Mutations in a minibinder against an Amycolatopsis acidiphila tetratricopeptide repeat protein

The target is a tetratricopeptide repeat protein from Amycolatopsis acidiphila.

Target sequence: MLLSTLHKPDTYNAARADISLASARRHAGDHTTAEELAIRALAVMVRLDSRHQQAHAHDVLVAIYEESGDNDLAERHRASASALRSTSPEAIGSRSEQRPDGGT

Starting binder sequence: LNRETIKSIIEVLRIKRENPGIDPDEEDLRFAMQMASDILEAAKREGIKVPEVPKDDIEGLEKALEEVLAAL

Co-folded model of the target and the binder:
Amino acid sequence: MLLSTLHKPDTYNAARADISLASARRHAGDHTTAEELAIRALAVMVRLDSRHQQAHAHDVLVAIYEESGDNDLAERHRASASALRSTSPEAIGSRSEQRPDGGT
Amino acid sequence: LNRETIKSIIEVLRIKRENPGIDPDEEDLRFAMQMASDILEAAKREGIKVPEVPKDDIEGLEKALEEVLAAL
């Protein structure tokens, strides 16, 4: 994100900044604010179809919930981040093979 | 220039300055510092007077962003 971050849509940049703020808040011990920021930013990144930043937001939530002792929620977010990374456009292309023609 | 983004970046930099023992993910801190620099450049293009701040001066970036926010 080195050059021209401001050419991205304002809504993208605001959500991306909020993921960074959530990470900072978690490291500072403010898990309530960090959780709210990450959840809100995640919803924006879903709407913008930014899989990379969805996975990053999930990673922040994993760390929050692990530190809060809510392991069930942490596991759900870890699975979501993993799924987003395995369904990247590259991964989807490798899966498209299952042509029915091969099943005869 | 988006006020919400500027506010969030200011807070990231302030948290790092006020908590020198914490170390947010290196990528997120680098993003915040790069975004701060890009915002300051955009503010200059819009005619806002912005101090010259080294890219690695977290406190300087924070304070310069506060000046930009106040000028909006």

All structures and outcomes here are computed predictions, and none has been tested by experiment.

1. Asparagine in place of Val12 is predicted to impair binding severely relative to the starting design, which serves as the first template. Val12, in the binder's first helix, rests against target Ser20 and Leu21, whereas the mutant cannot be placed on the target reliably. A polar amide is probably a poor partner for the leucine side chain. The template is unchanged.

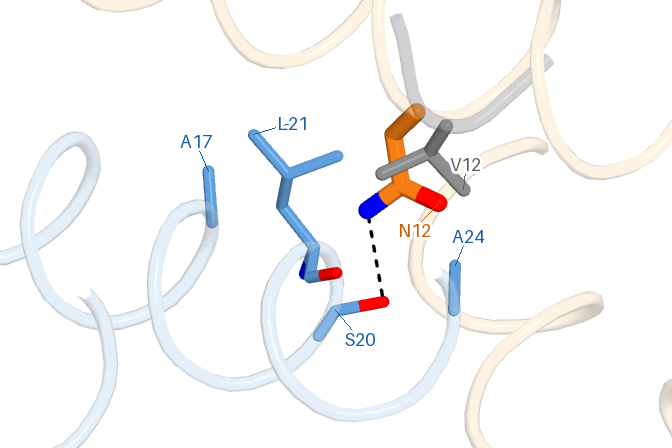
Asparagine (orange) in place of binder Val12 (gray), with target Ala17, Ser20, Leu21 and Ala24 in blue. Here and below, any dashes link polar atoms that lie close in one sampled model; only those that persist from model to model count as bonds in the text.

2. With aspartate in place of Thr5, the predicted effect is strongly negative. Thr5 lies against target Asn13 and Ala14 and hydrogen-bonds to the Ala14 backbone. Aspartate only grazes Ala14, and binder Ser8 loses its hydrogen bond to target Asp18. A carboxylate seems unable to replace the close fit of threonine, so the mutation is dropped.

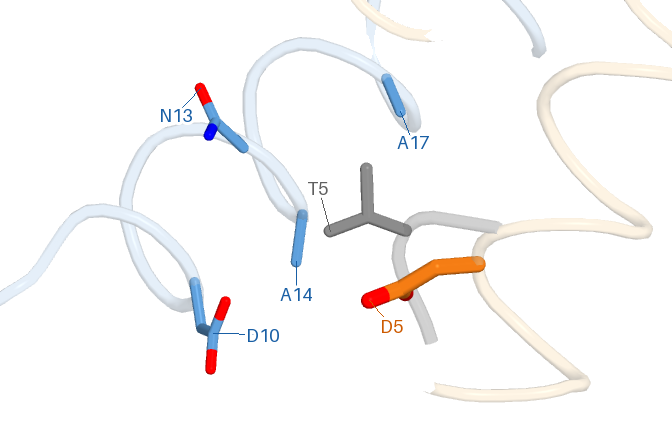
Aspartate in place of binder Thr5, near target Asp10, Asn13, Ala14 and Ala17.

3. Tryptophan in place of Ile9 is predicted to impair binding greatly. Ile9 contacts target Ala17, and with tryptophan no dependable bound arrangement emerges. An alanine lets a neighboring helix come close, which may leave too little room for an indole ring. Ile9 stays.

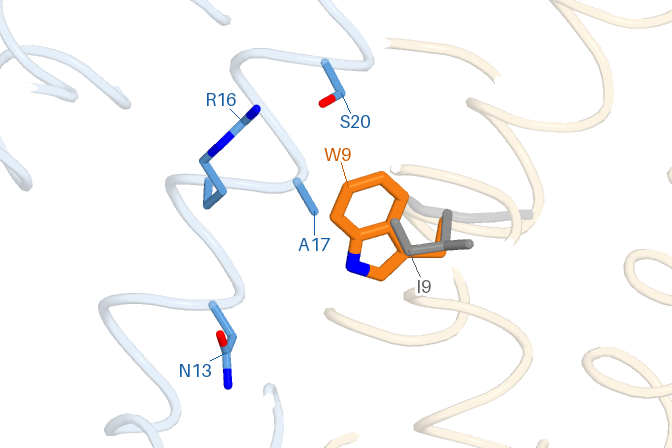
Tryptophan in place of binder Ile9, overlaid on the template's pose, with target Asn13, Arg16, Ala17 and Ser20.

4. This trial combines aspartate in place of Glu4, asparagine in place of Thr5 and glycine in place of Glu27, and the predicted effect is strongly negative. The binder shifts, and its Asn5 only skims target Asn13, Ala14 and Ala17. Position 4 has no lasting target contact in either form, while position 27 keeps a faint contact with target Arg16 and loses one with His52. Looser contact at position 5 would echo trial 2, but glycine could also destabilize the second helix. None of these mutations is kept.

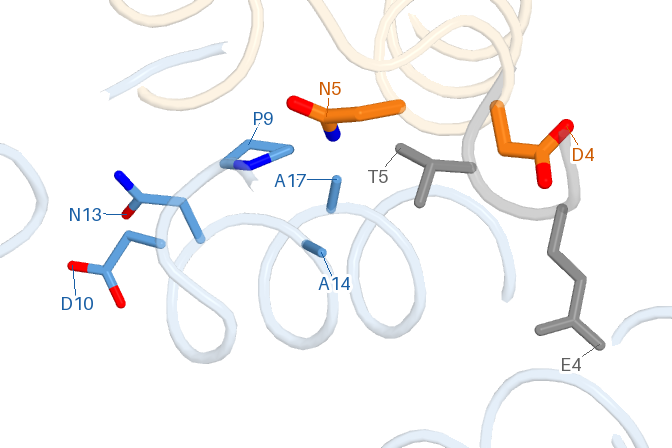
Asparagine in place of binder Thr5 and aspartate in place of Glu4, with target Pro9, Asp10, Asn13, Ala14 and Ala17.

5. Isoleucine in place of Thr5, threonine in place of Ser8 and leucine in place of Glu11 are together predicted to improve binding. Ile5 still fits against target Asn13 and Ala14, without the backbone hydrogen bond. Thr8 gives up the bond to target Asp18 and reaches Leu21 as well as Ala17. Leu11 stays against target Leu21 but cannot form the salt bridge to Arg25. Elsewhere, binder Glu27 gains hydrogen bonds to target His52 and Gln53, binder Asp28 settles against target His56, and binder Ile9 loses its contact with target Ala17. Nonpolar contact may matter more here than the lost polar bonds, though no single mutation can be credited. This design becomes the template.

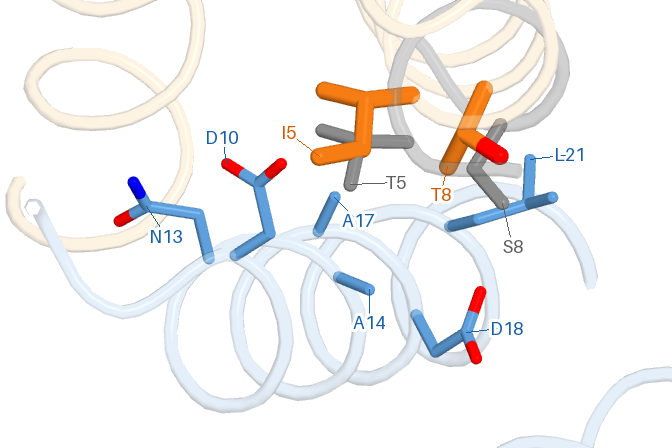
Isoleucine in place of binder Thr5 and threonine in place of Ser8, with target Asn13, Ala14, Ala17, Asp18 and Leu21.

6. For valine in place of Ile15, glutamate in place of Ile22 and glutamate in place of Asp28, the predicted effect is negative. Val15 preserves the contacts with target Ala24 and Arg25, but Glu22 leaves target His27. Glu28 retains the salt bridge to target Arg16 and the hydrogen bonds to Ser20 and His56, while binder Glu27 loses its links to target Arg16, His52 and Gln53. New contacts, from binder Asn19 to target Ala28 and binder Asp25 to target Ser23, apparently do not compensate. The cause is not isolated, and the template stands.

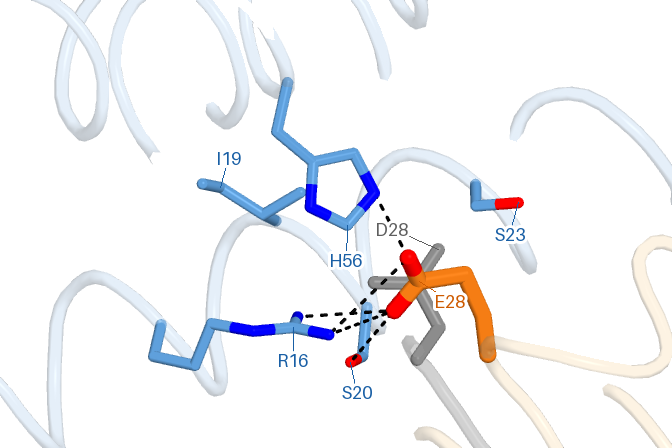
Glutamate in place of binder Asp28, among target Arg16, Ile19, Ser20, Ser23 and His56.

7. Lysine in place of Asp28 has a large negative predicted effect. Asp28, in the binder's second helix, forms a salt bridge with target Arg16 and hydrogen bonds with Ser20 and His56. The lysine variant has no well-defined position on the target, plausibly because a positive charge repels the arginine and disrupts this network. Asp28 is retained.

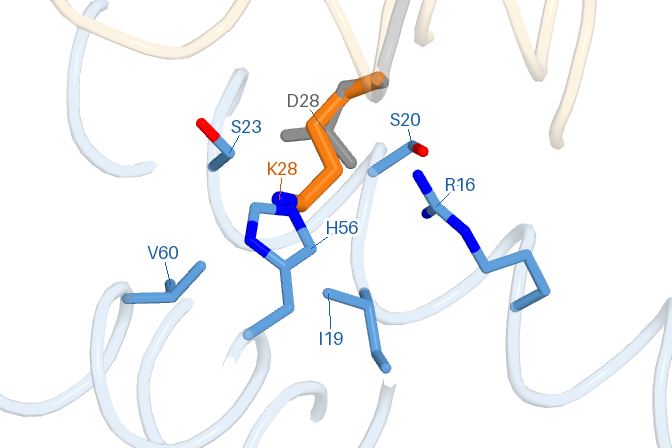
Lysine in place of binder Asp28, overlaid on the template's pose, with target Arg16, Ser20, Ser23 and His56.

8. Methionine in place of Phe31, with valine in place of Arg45, is predicted to impair binding. The Phe31 ring lies against target Arg16 and Ala17, whereas methionine merely brushes Arg16. Binder Glu27 loses its links to target Arg16 and Gln53, and the hydrogen bonds of binder Asp28 rearrange around target Ser20 and Ser23. Position 45 makes no persistent target contact, so loss of the ring is the likelier cause, though unproven. Both mutations are discarded.

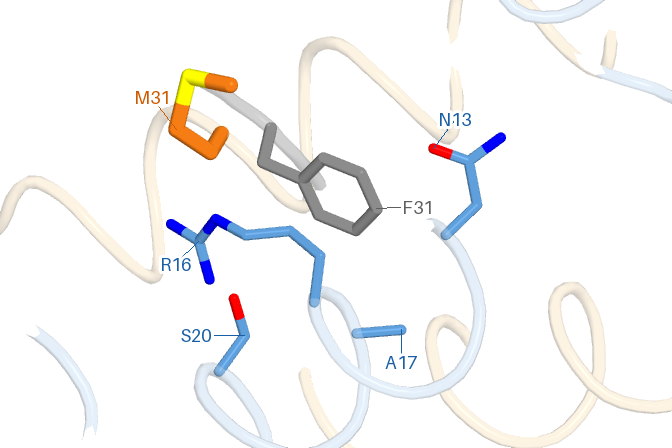
Methionine in place of binder Phe31, with target Asn13, Arg16, Ala17 and Ser20.

9. Isoleucine in place of Thr8, threonine in place of Asp28 and serine in place of Met35 are predicted to impair binding sharply. In the template, Thr8 meets target Ala17 and Leu21, Asp28 pairs with target Arg16, and Met35 touches target Asn13. The mutant complex is too uncertain for its contacts to be read. Removing the charge at position 28 is a reasonable suspect, but the other mutations may contribute. The template is kept.

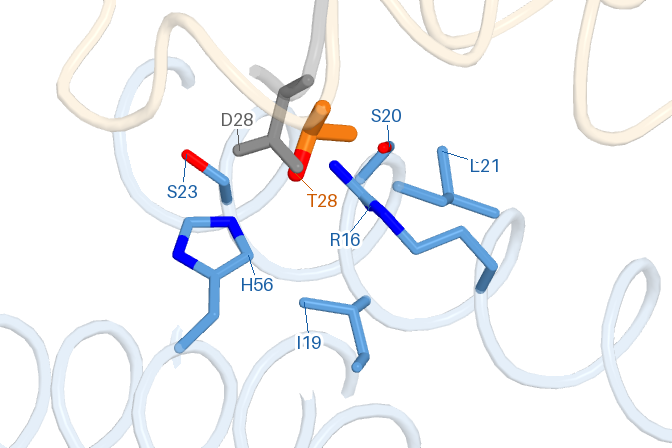
Threonine in place of binder Asp28, overlaid on the template's pose, with target Arg16, Ser20, Ser23 and His56.

10. With alanine in place of Thr8 and arginine in place of Glu62, the predicted effect is negative. Alanine hardly reaches target Ala17 and Leu21, although binder Lys16 gains contact with target Ala24. Position 62, in the third helix, does not engage the target before or after. Either the smaller side chain or the charge reversal could be responsible, and neither is carried forward.

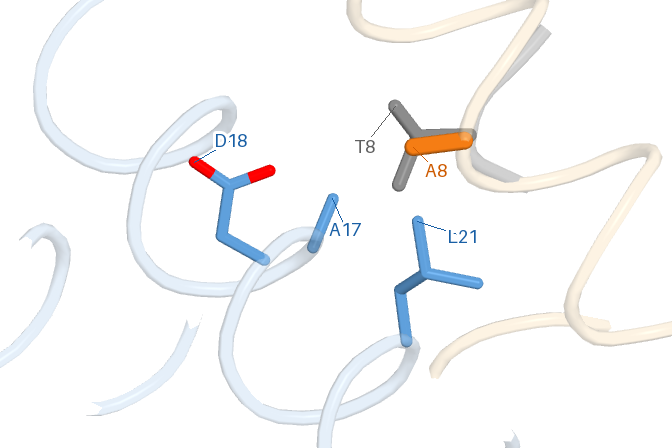
Alanine in place of binder Thr8, facing target Ala17, Asp18 and Leu21.

11. Serine in place of Ile22 leaves predicted binding about the same. This loop position retains only a glancing contact with target His27, and binder Glu27 loses its hydrogen bonds to target His52 and Gln53. Binder Asn19 gains contact with target Ala28, which may offset the losses. The template keeps Ile22.

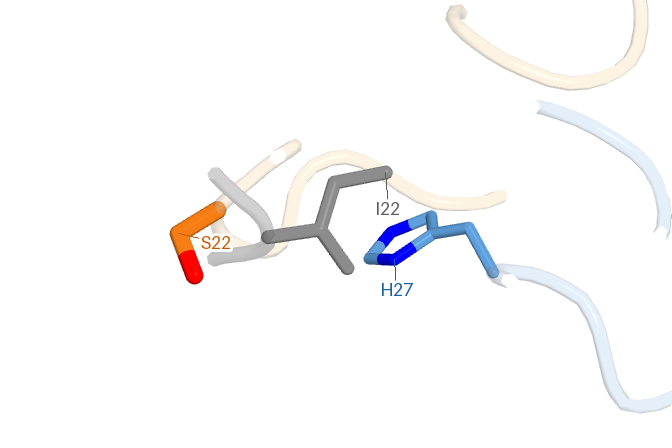
Serine in place of binder Ile22, beside target His27.

12. Histidine in place of Phe31 has a positive predicted effect. Histidine remains against target Arg16, gives up Ala17 and adds a hydrogen bond to Ser20. Binder Ile9, Lys16 and Glu26 gain contacts with target Ala17, Ala24 and Ser23, respectively, while binder Glu27 loses its bonds to target His52 and Gln53. The imidazole probably suits this partly polar site by offering both a flat ring and a hydrogen-bonding nitrogen. His31 joins the template.

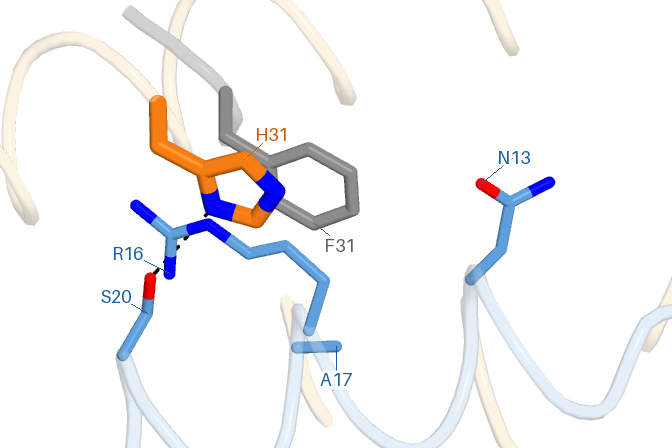
Histidine in place of binder Phe31, with target Asn13, Arg16, Ala17 and Ser20.

13. Alanine in place of Thr8, this time alone, is predicted to make little difference. Contact with target Ala17 and Leu21 again fades. Binder Asp28 gains a backbone hydrogen bond to target Ser20, and binder Lys16 leaves target Ala24. This suggests that Arg62 contributed to the outcome of trial 10, although the template has changed since then. Thr8 stays.

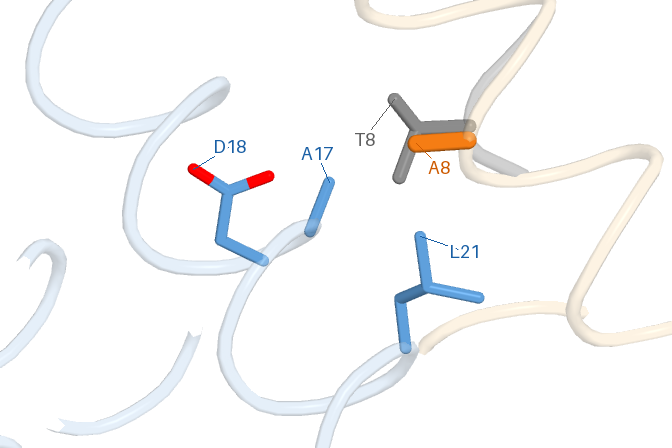
Alanine in place of binder Thr8, with target Ala17, Asp18 and Leu21.

14. Phenylalanine in place of Leu29 and valine in place of Ile58 are jointly predicted to improve binding. Neither position holds a stable contact with the target before or after, so direct contacts do not explain the result. Binder Glu26 trades its hydrogen bond to target Ser23 for a salt bridge to Arg26 and a close, hydrogen-bonded contact with His27. Binder Asp28 loses its side-chain bond to target Ser20, and binder Lys16 leaves target Ala24. An indirect adjustment of the binder's loop is possible. Both mutations enter the template.

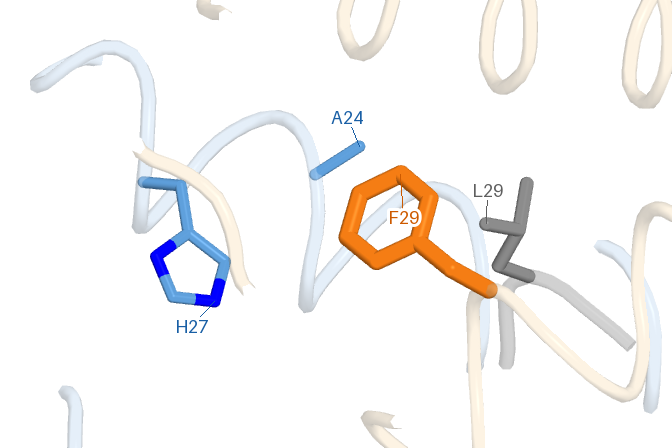
Phenylalanine in place of binder Leu29, with target Ala24 and His27.

15. For proline in place of Glu27, the predicted effect is neutral. In this template the glutamate has only marginal contact with target Arg16 and His56, and proline still brushes Arg16, so there seems to be little to lose. The mutation is not adopted.

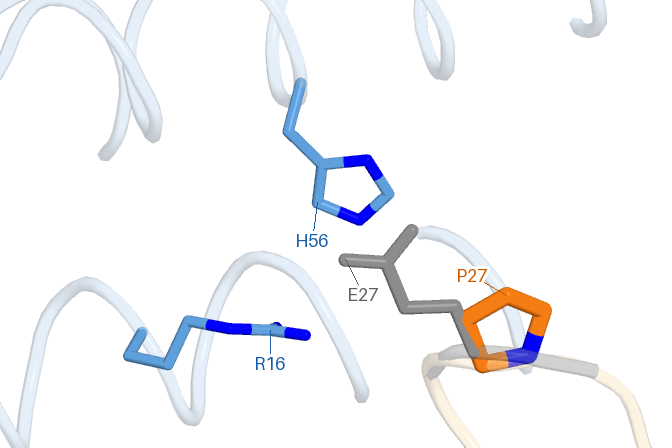
Proline in place of binder Glu27, near target Arg16 and His56.

16. Arginine in place of Asp28 is predicted to impair binding heavily. Arginine extends to target Ile19 and Val60, hydrogen-bonds to His56 and forms a salt bridge with Asp59. However, the bridge to target Arg16 disappears, binder His31 loses its contact with that residue, and binder Glu26 lets go of target His27. As in trial 7, a positive charge appears ill suited here, even when it finds new partners. The template keeps Asp28.

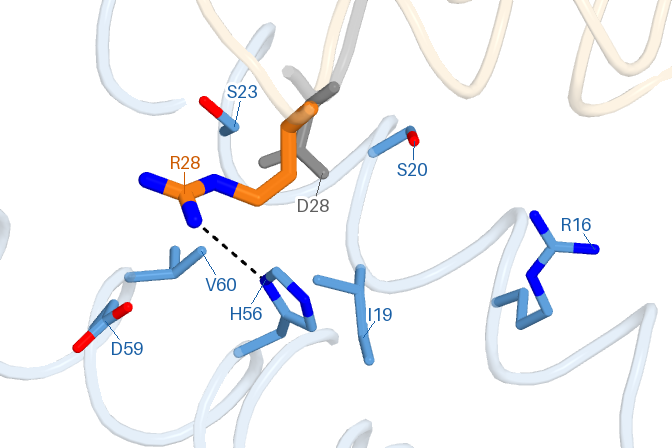
Arginine in place of binder Asp28, with target Arg16, Ile19, Ser20, His56, Asp59 and Val60.

The best design overall is the template from trial 14, carrying the mutations Ile5, Thr8, Leu11, Phe29, His31 and Val58. It is predicted to bind far better than the starting design, and its interface is modelled with confidence.

Final binder sequence: LNREIIKTIILVLRIKRENPGIDPDEEDFRHAMQMASDILEAAKREGIKVPEVPKDDVEGLEKALEEVLAAL

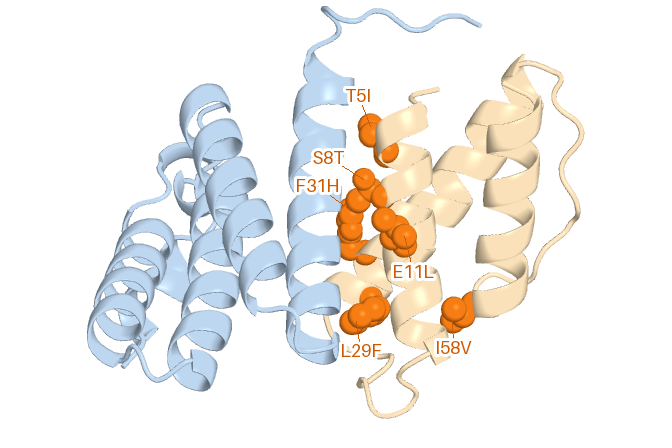
The final complex, with the target in pale blue, the binder in pale orange and the side chains that differ from the start as orange spheres.

The predictions favor a mostly nonpolar face on the binder's first helix, where Ile5, Thr8, Ile9, Leu11, Val12 and Ile15 follow target Ala14, Ala17, Leu21 and Ala24. Beside it they favor polar partners: binder Asp28 for target Arg16, Ser23 and His56, and a hydrogen-bonding ring, binder His31, for target Arg16 and Ser20. Binder Glu26 meets target Arg26 and His27, and binder Met35 meets target Asn13. Phe29 and Val58 in the binder are favored as a pair, apparently indirectly, while positions 8, 22 and 27 tolerate alanine, serine and proline, respectively. The predictions argue against aspartate at binder position 5, a bulky ring at 9, a polar amide at 12 and a positive charge at 28.